The target is acyl-coenzyme A thioesterase 13 from Petrosaviidae.

Target sequence: MAKLTGRGSNGGATNEALREWRHHGSKLYDAFTVSGLRVDAIQPGRVLCSFTIPPRLTNASSKRMHGGAVASLVDLVGSAVFFAGGSPKTGVTVEITVSYLDAAHANEEIEIEARVLGIGETTGCVTVEVRRKGTGEVLAHGRITKYLAVSSKL

Starting minibinder: GIVTATSVYDINGIRIRVTVTATVRPDDDDDDDDDLILTRLHMRVDPLNDPDRLGDLEDLHPGDFFFNDGKPSPLFEIFRFIDNN

All structures and binding effects described here are predicted by computation, not measured.

## Design 1: D33E and F67L

The D33E/F67L variant is predicted to bind about as well as the starting binder, which serves as the reference. Both replacements lie in binder loops, and position 33 stays clear of the target. Binder Phe67 rests among target Ser35, Phe51, Leu57, Ser72, Leu73 and Leu76, whereas the smaller leucine meets Phe32. Binder Asp64 gains a hydrogen bond to target Ser26. The extensive aromatic contact appears dispensable, and the reference stands.

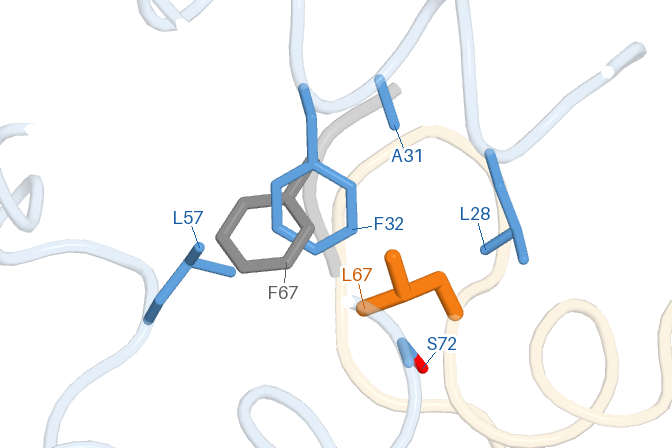
F67L with target Leu28, Phe32, Leu57 and Ser72, showing the old side chain in gray, the new in orange and target residues in blue. The close-ups each come from a single predicted structure, whose polar contacts are dashed; the text counts only contacts that most of the models share.

## Design 2: L38Q

L38Q seems to hurt predicted binding severely and is discarded. Leu38, in the binder's third strand, lies against target Gly67 and Tyr100. The glutamine variant cannot be placed reliably on the target, so its contacts are unknown. A polar amide is probably a poor substitute for hydrocarbon against a glycine and an aromatic ring.

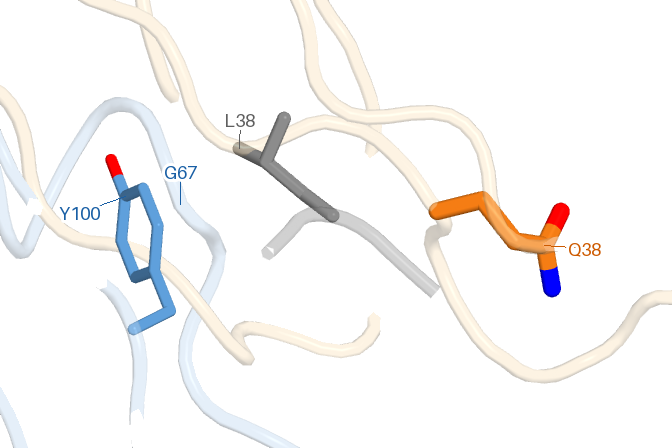
L38Q overlaid on the reference pose, with target Gly67 and Tyr100.

## Design 3: D83S

The computed effect of D83S on binding is neutral. Asp83, in the binder's third helix, contacts target His66 and hydrogen-bonds to the backbone of Gly67 and Gly68. Serine only grazes His66, while binder Arg40 gains contact with target Thr97. The aspartate's hydrogen bonds may do little more than repay the cost of taking its charge out of water. The reference is unchanged.

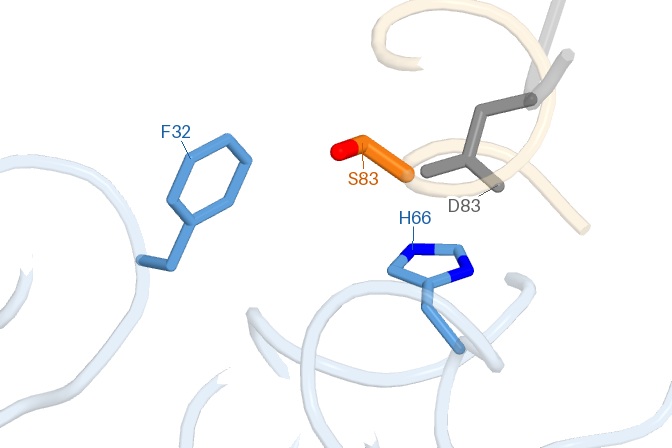
D83S with target Phe32 and His66.

## Design 4: H42V

The H42V variant is expected to bind about as well as the reference and is not adopted. His42, in the binder's third strand, touches and hydrogen-bonds to target Glu95. Valine leans on Thr97 instead, and binder Arg44 takes up contact with Glu95. Valine's natural fit in strands, together with this exchange of partners, may offset the lost bond.

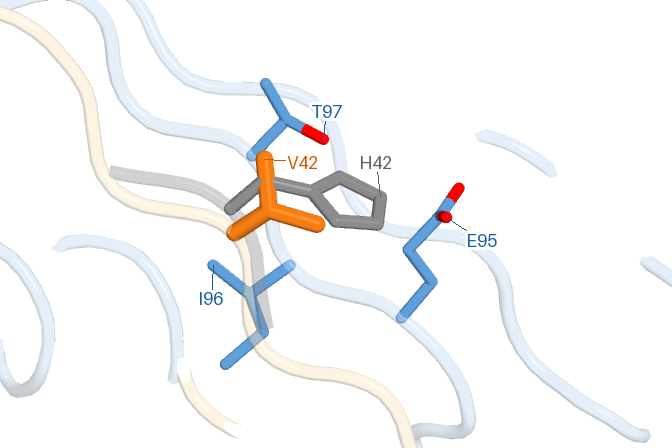
H42V with target Glu95, Ile96 and Thr97.

## Design 5: L38V and L41R

Together, L38V and L41R appear to weaken binding in the model, and neither is kept. In the binder's third strand, the shorter Val38 retains target Tyr100 but no longer reaches Gly67. Arg41 preserves the leucine's backbone pairing with target Val98 and adds contacts and hydrogen bonds to Tyr100 and the Gly67 backbone. The binder moves, and its Phe79 leaves target Gly68. Either reduced nonpolar cover or a partly buried charge could outweigh the new bonds.

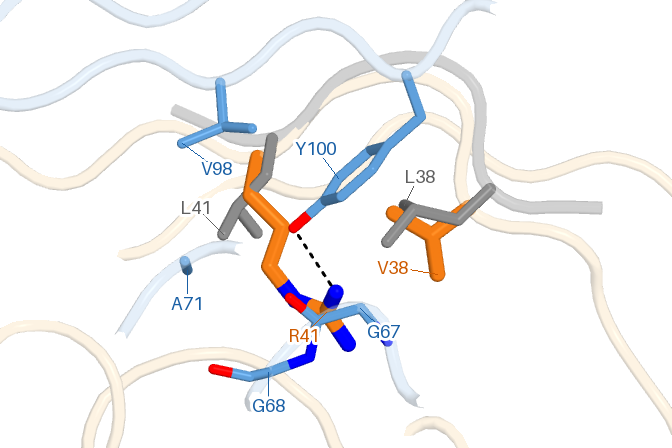
L38V and L41R with target Gly67, Gly68, Val98 and Tyr100.

## Design 6: G63W

G63W has a neutral predicted effect on binding. Gly63, in the binder's second helix, only brushes target Ser72 and Asp75. Tryptophan spreads across both, reaches Leu28 and Ala71, and hydrogen-bonds to Asp75. There is evidently room for a large ring, but the contacts do not explain why filling it brings no gain. Glycine stays.

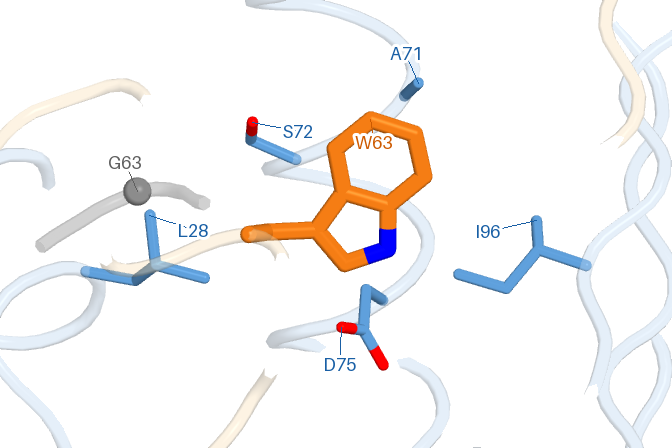
G63W with target Leu28, Ala71, Ser72 and Asp75.

## Design 7: L41E and G63R

The L41E/G63R variant is predicted to bind less tightly than the reference and is dropped. Binder Glu41 keeps the backbone pairing with target Val98, touches Val98 and Tyr100, and hydrogen-bonds to Tyr100. Binder Arg63 meets target Tyr29 and forms a salt bridge with Asp75. Again the binder is displaced and its Phe79 loses target Gly68. The resemblance to design 5 suggests that position 41 tolerates neither charge, although both designs contain a second replacement.

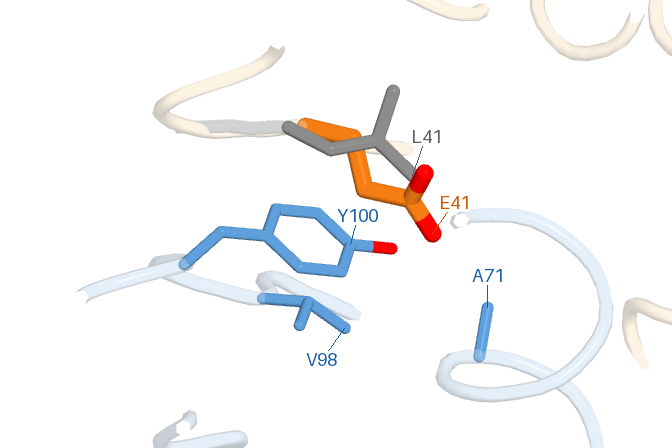
L41E with target Ala71, Val98 and Tyr100.

## Design 8: M43H

M43H seems to harm predicted binding, so the reference holds. Met43, in the binder's third strand, pairs with target Ile96 through the backbone and also lies against its side chain. Histidine keeps the pairing but loses the side-chain contact, and the binder settles differently. A polar ring is probably ill suited to the surroundings of an isoleucine.

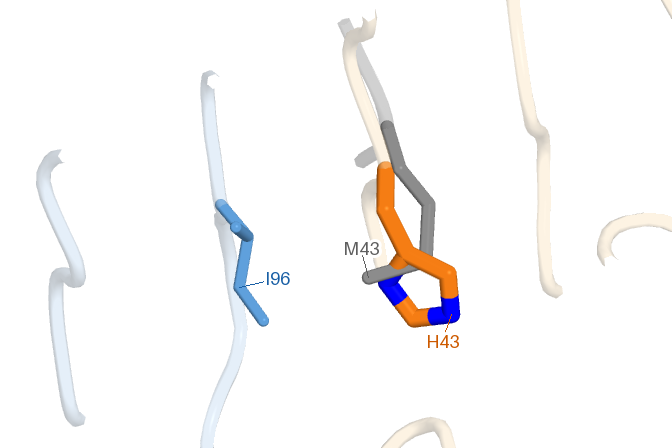
M43H with target Ile96.

## Design 9: F66T

The modelled effect of F66T on binding is neutral, and it is not carried forward. Phe66, in the binder's second helix, covers target Gly68 and Ala69, while threonine makes no lasting contact. As the binder repositions, its Asp83 trades a hydrogen bond to the target's Gly67 backbone for one to His66. This ring seems to contribute little.

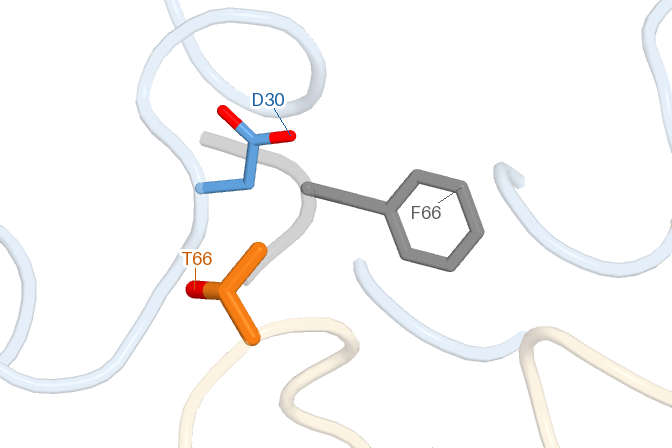
F66T with target Asp30.

## Design 10: M43N

The M43N variant is expected to bind more weakly than the reference and is set aside. Like histidine, binder Asn43 maintains the backbone pairing with target Ile96, gives up the side-chain contact and alters the binding pose. The agreement between these single replacements suggests that polarity is unwelcome here, even with the backbone bonding intact.

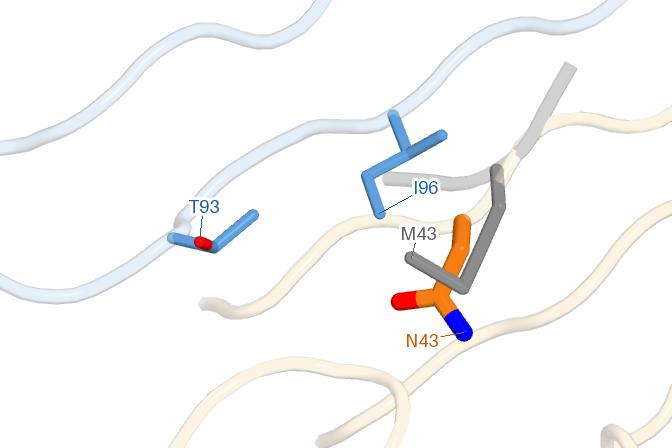
M43N with target Thr93 and Ile96.

## Design 11: P62F and D83F

P62F and D83F together appear to help binding in the model, and this design becomes the reference. In the binder's second helix, Pro62 touches target Asp75; phenylalanine adds Ala71 and a backbone hydrogen bond to Asp75, plausibly because it has the amide hydrogen that proline lacks. Binder Phe83 gives up the aspartate's bonds to target Gly67 and Gly68, but covers Tyr29, Thr33, His66, Gly68 and Ala69, with a backbone hydrogen bond to His66.

In the adjusted pose, binder Ile82 takes over from Phe79 at target Gly68 and bonds to it backbone to backbone. Glycine and alanine let a ring approach a helix closely, which may favor both phenylalanines, but neither can be credited alone.

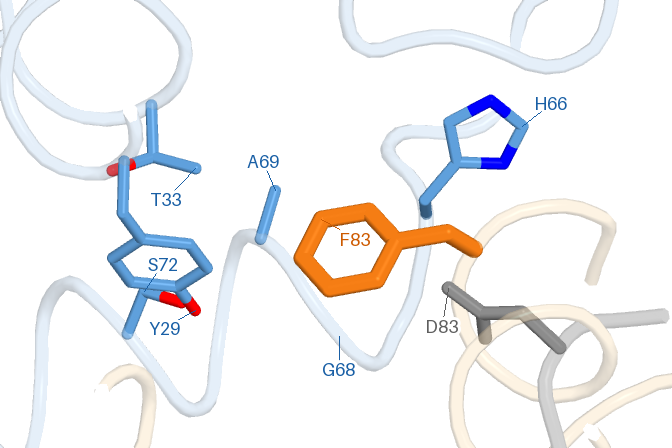
D83F with target Tyr29, Thr33, His66, Gly68 and Ala69.

## Design 12: D35M and R40Q

The combined effect of D35M and R40Q on predicted binding is neutral, and neither is retained. Binder loop position 35 does not engage the target with either side chain. In the third strand, binder Arg40 skims target Val98 and Tyr100, whereas glutamine rests on Thr97. An uncharged polar residue seems adequate here.

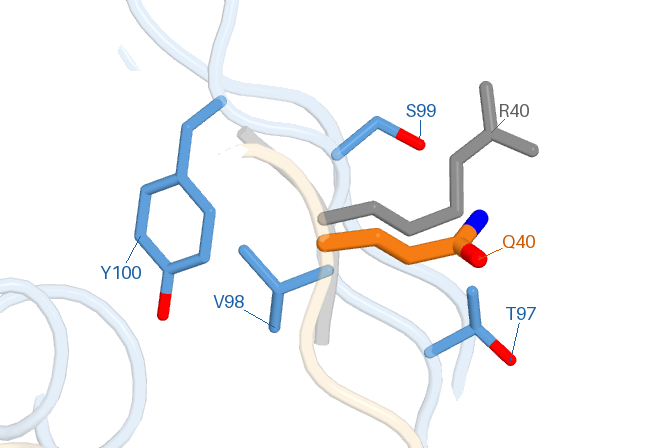
R40Q with target Thr97, Val98, Ser99 and Tyr100.

## Design 13: M43W and R44W

The M43W/R44W variant is predicted to match the reference, which stays in place. Binder Trp43 reproduces the methionine's contacts with target Thr93 and Ile96, including the backbone pairing. Binder Trp44 lies against target Glu95, which the arginine only brushes. Binder Asp59 also gains hydrogen bonds to target Thr93 and a salt bridge with Lys146, without net benefit. Position 43 appears to accept bulk if it is largely nonpolar.

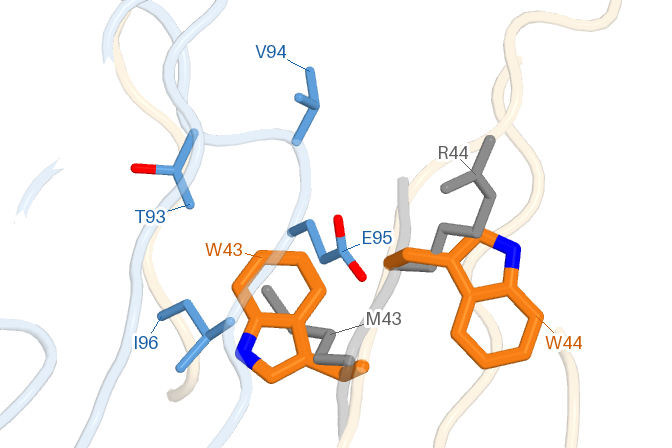
M43W and R44W with target Thr93, Val94, Glu95 and Ile96.

## Design 14: T39E and R40Q

T39E with R40Q seems not to matter for computed binding, so the pair is left out. Binder Glu39 pairs with target Tyr100 just as threonine does, through backbone atoms that both residues share. Binder Gln40 again meets target Thr97 and now hydrogen-bonds to Ser99. These side chains probably remain exposed to water, where an extra hydrogen bond is worth little.

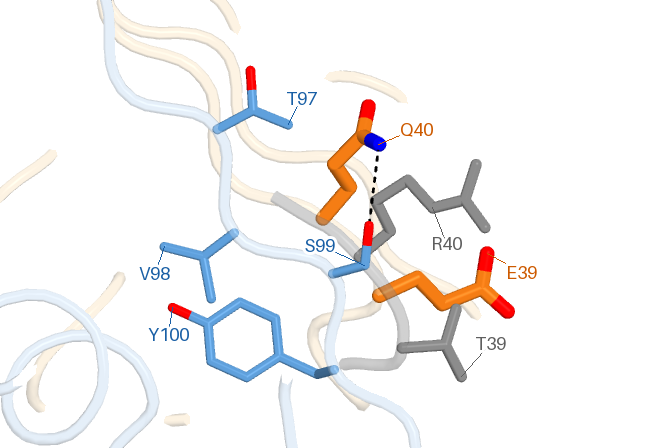
T39E and R40Q with target Thr97, Val98, Ser99 and Tyr100.

## Design 15: V45W and G63Y

V45W and G63Y are jointly neutral for predicted binding and are not adopted. In the binder's third strand, Trp45 keeps the valine's contact and backbone pairing with target Val94 and adds Thr93. Binder Tyr63 covers target Tyr29, Ser72 and Leu76, where glycine merely grazes Tyr29. Binder His61 gains a hydrogen bond to target Asp75, but binder Met43 loses side-chain contact with target Ile96, and binder Phe83 with Thr33 and Ala69. The gains and losses may cancel.

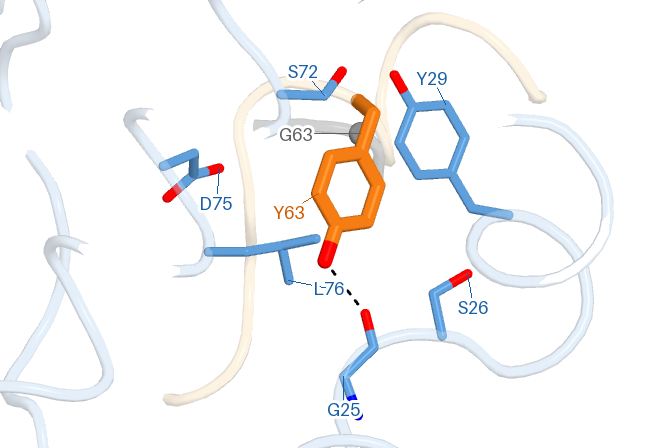
G63Y with target Tyr29, Ser72, Asp75 and Leu76.

## Design 16: N68S

The N68S variant is expected to bind about as well as the reference, and asparagine remains. Neither side chain at this binder loop position holds a contact with the target, consistent with an inconsequential exchange of small polar groups.

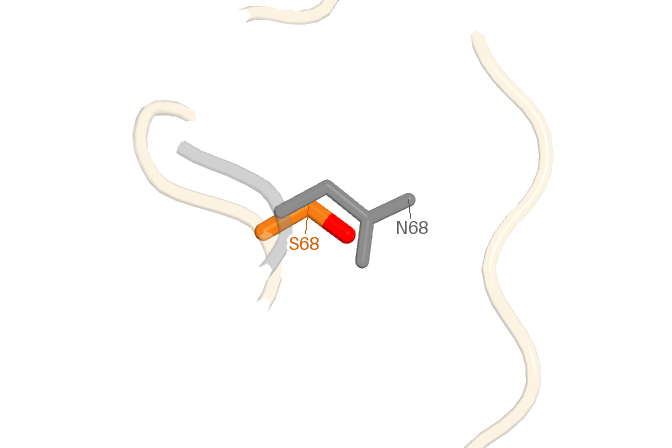
N68S, with no target residue near enough to show.

## Design 17: E77R

E77R seems to help predicted binding, and the variant becomes the reference. Position 77, in the binder's third helix, makes no persistent target contact as glutamate or arginine, so direct contacts do not explain the result. Further along the helix, binder Ile82 gains a backbone hydrogen bond with target Gly67. Reversing a charge in this very acidic binder might ease internal repulsion and help seat the helix, but that is conjecture.

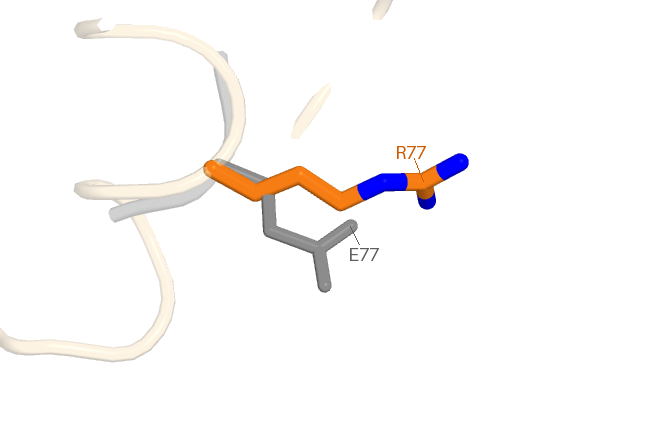
E77R, with no target residue near enough to show.

## Design 18: M43L and F83N

The modelled effect of M43L with F83N is neutral, leaving the reference unchanged. Binder Leu43 keeps the backbone pairing with target Ile96 but loses the side-chain contact. Binder Asn83 still touches target His66 and replaces the ring's cover of Gly68 and Ala69 with a hydrogen bond to the Gly68 backbone. The binder shifts, bringing its Phe62 onto target Gly68.

Phe83 therefore looks replaceable in this setting. Leucine's tolerance also suggests that the polarity of histidine and asparagine at 43 matters more than the lost contact itself.

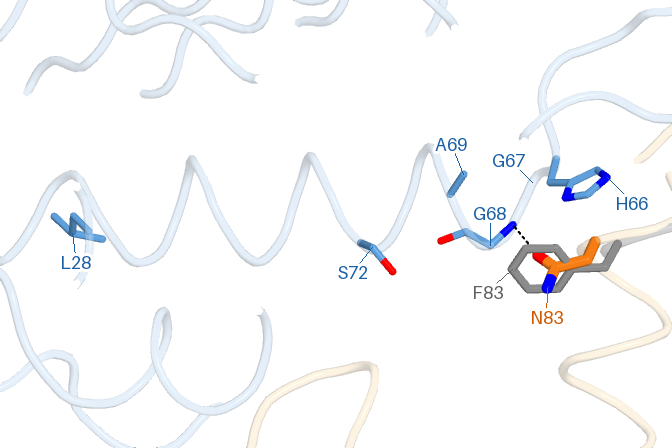
F83N with target His66, Gly67, Gly68 and Ala69.

## Design 19: R40E and I78L

The R40E/I78L variant is predicted to bind less well than the reference and is not kept. Binder position 40 touches target Thr97 as either arginine or glutamate, and position 78, in the third helix, stays off the target in both forms. Binder Leu57 loses contact with target Val92. These small differences offer no clear explanation; added negative charge or altered packing within the binder could be responsible.

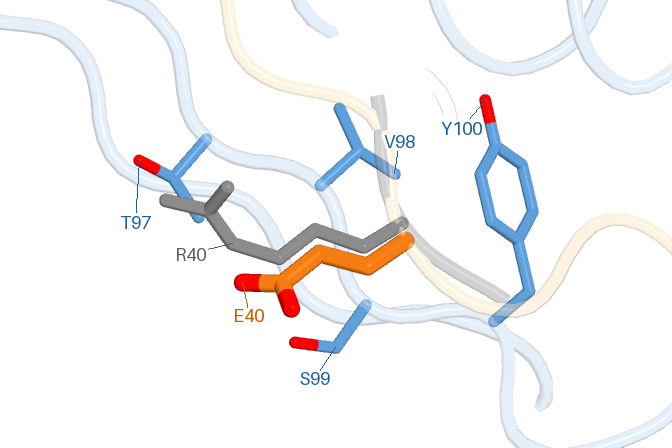
R40E with target Thr97, Val98, Ser99 and Tyr100.

## The resulting binder

The best design overall is design 17, which carries P62F, E77R and D83F. It is predicted to bind better than the starting binder, with a confidently modelled interface.

Final sequence: GIVTATSVYDINGIRIRVTVTATVRPDDDDDDDDDLILTRLHMRVDPLNDPDRLGDLEDLHFGDFFFNDGKPSPLFRIFRFIFNN

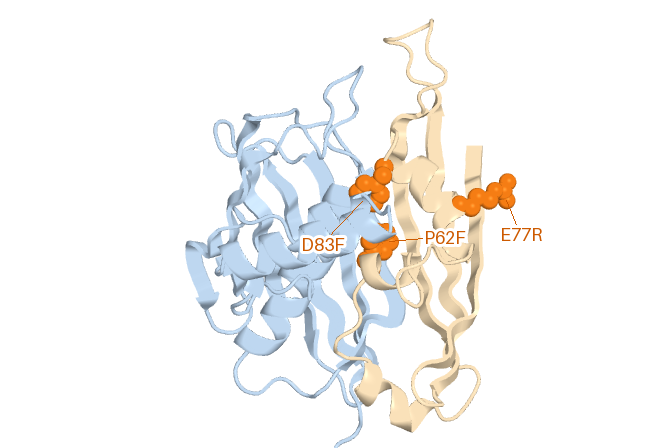
The final complex, with the target pale blue, the binder pale orange and side chains that differ from the start as orange spheres.

## What the target asks of a binder

The predictions favor a binder strand paired along the target's, with binder residues 39, 41, 43 and 45 bonded through the backbone to target Tyr100, Val98, Ile96 and Val94. Leucine is preferred at binder position 38, against target Gly67 and Tyr100. Leucine is also the safest choice at 41, and 43 favors a nonpolar residue such as methionine. The side chains at 39, 40, 42, 44 and 45 allow more variety.

A second patch lies on target His66 to Ala69, Ala71 and Asp75. Here the predictions favor phenylalanines introduced together at binder positions 62 and 83, supported by backbone bonds from Ile82, although asparagine can serve at 83 alongside M43L. Arginine is preferred to glutamate at 77, away from the target. Rings at 63 bring no evident gain, and those at 66 and 67 appear dispensable.

The changes to avoid are glutamine at 38 above all, then histidine or asparagine at 43. Charges at 41 and glutamate at 40 are suspect, though each is seen only alongside another replacement. Additional contacts alone are a poor guide to predicted affinity for this target.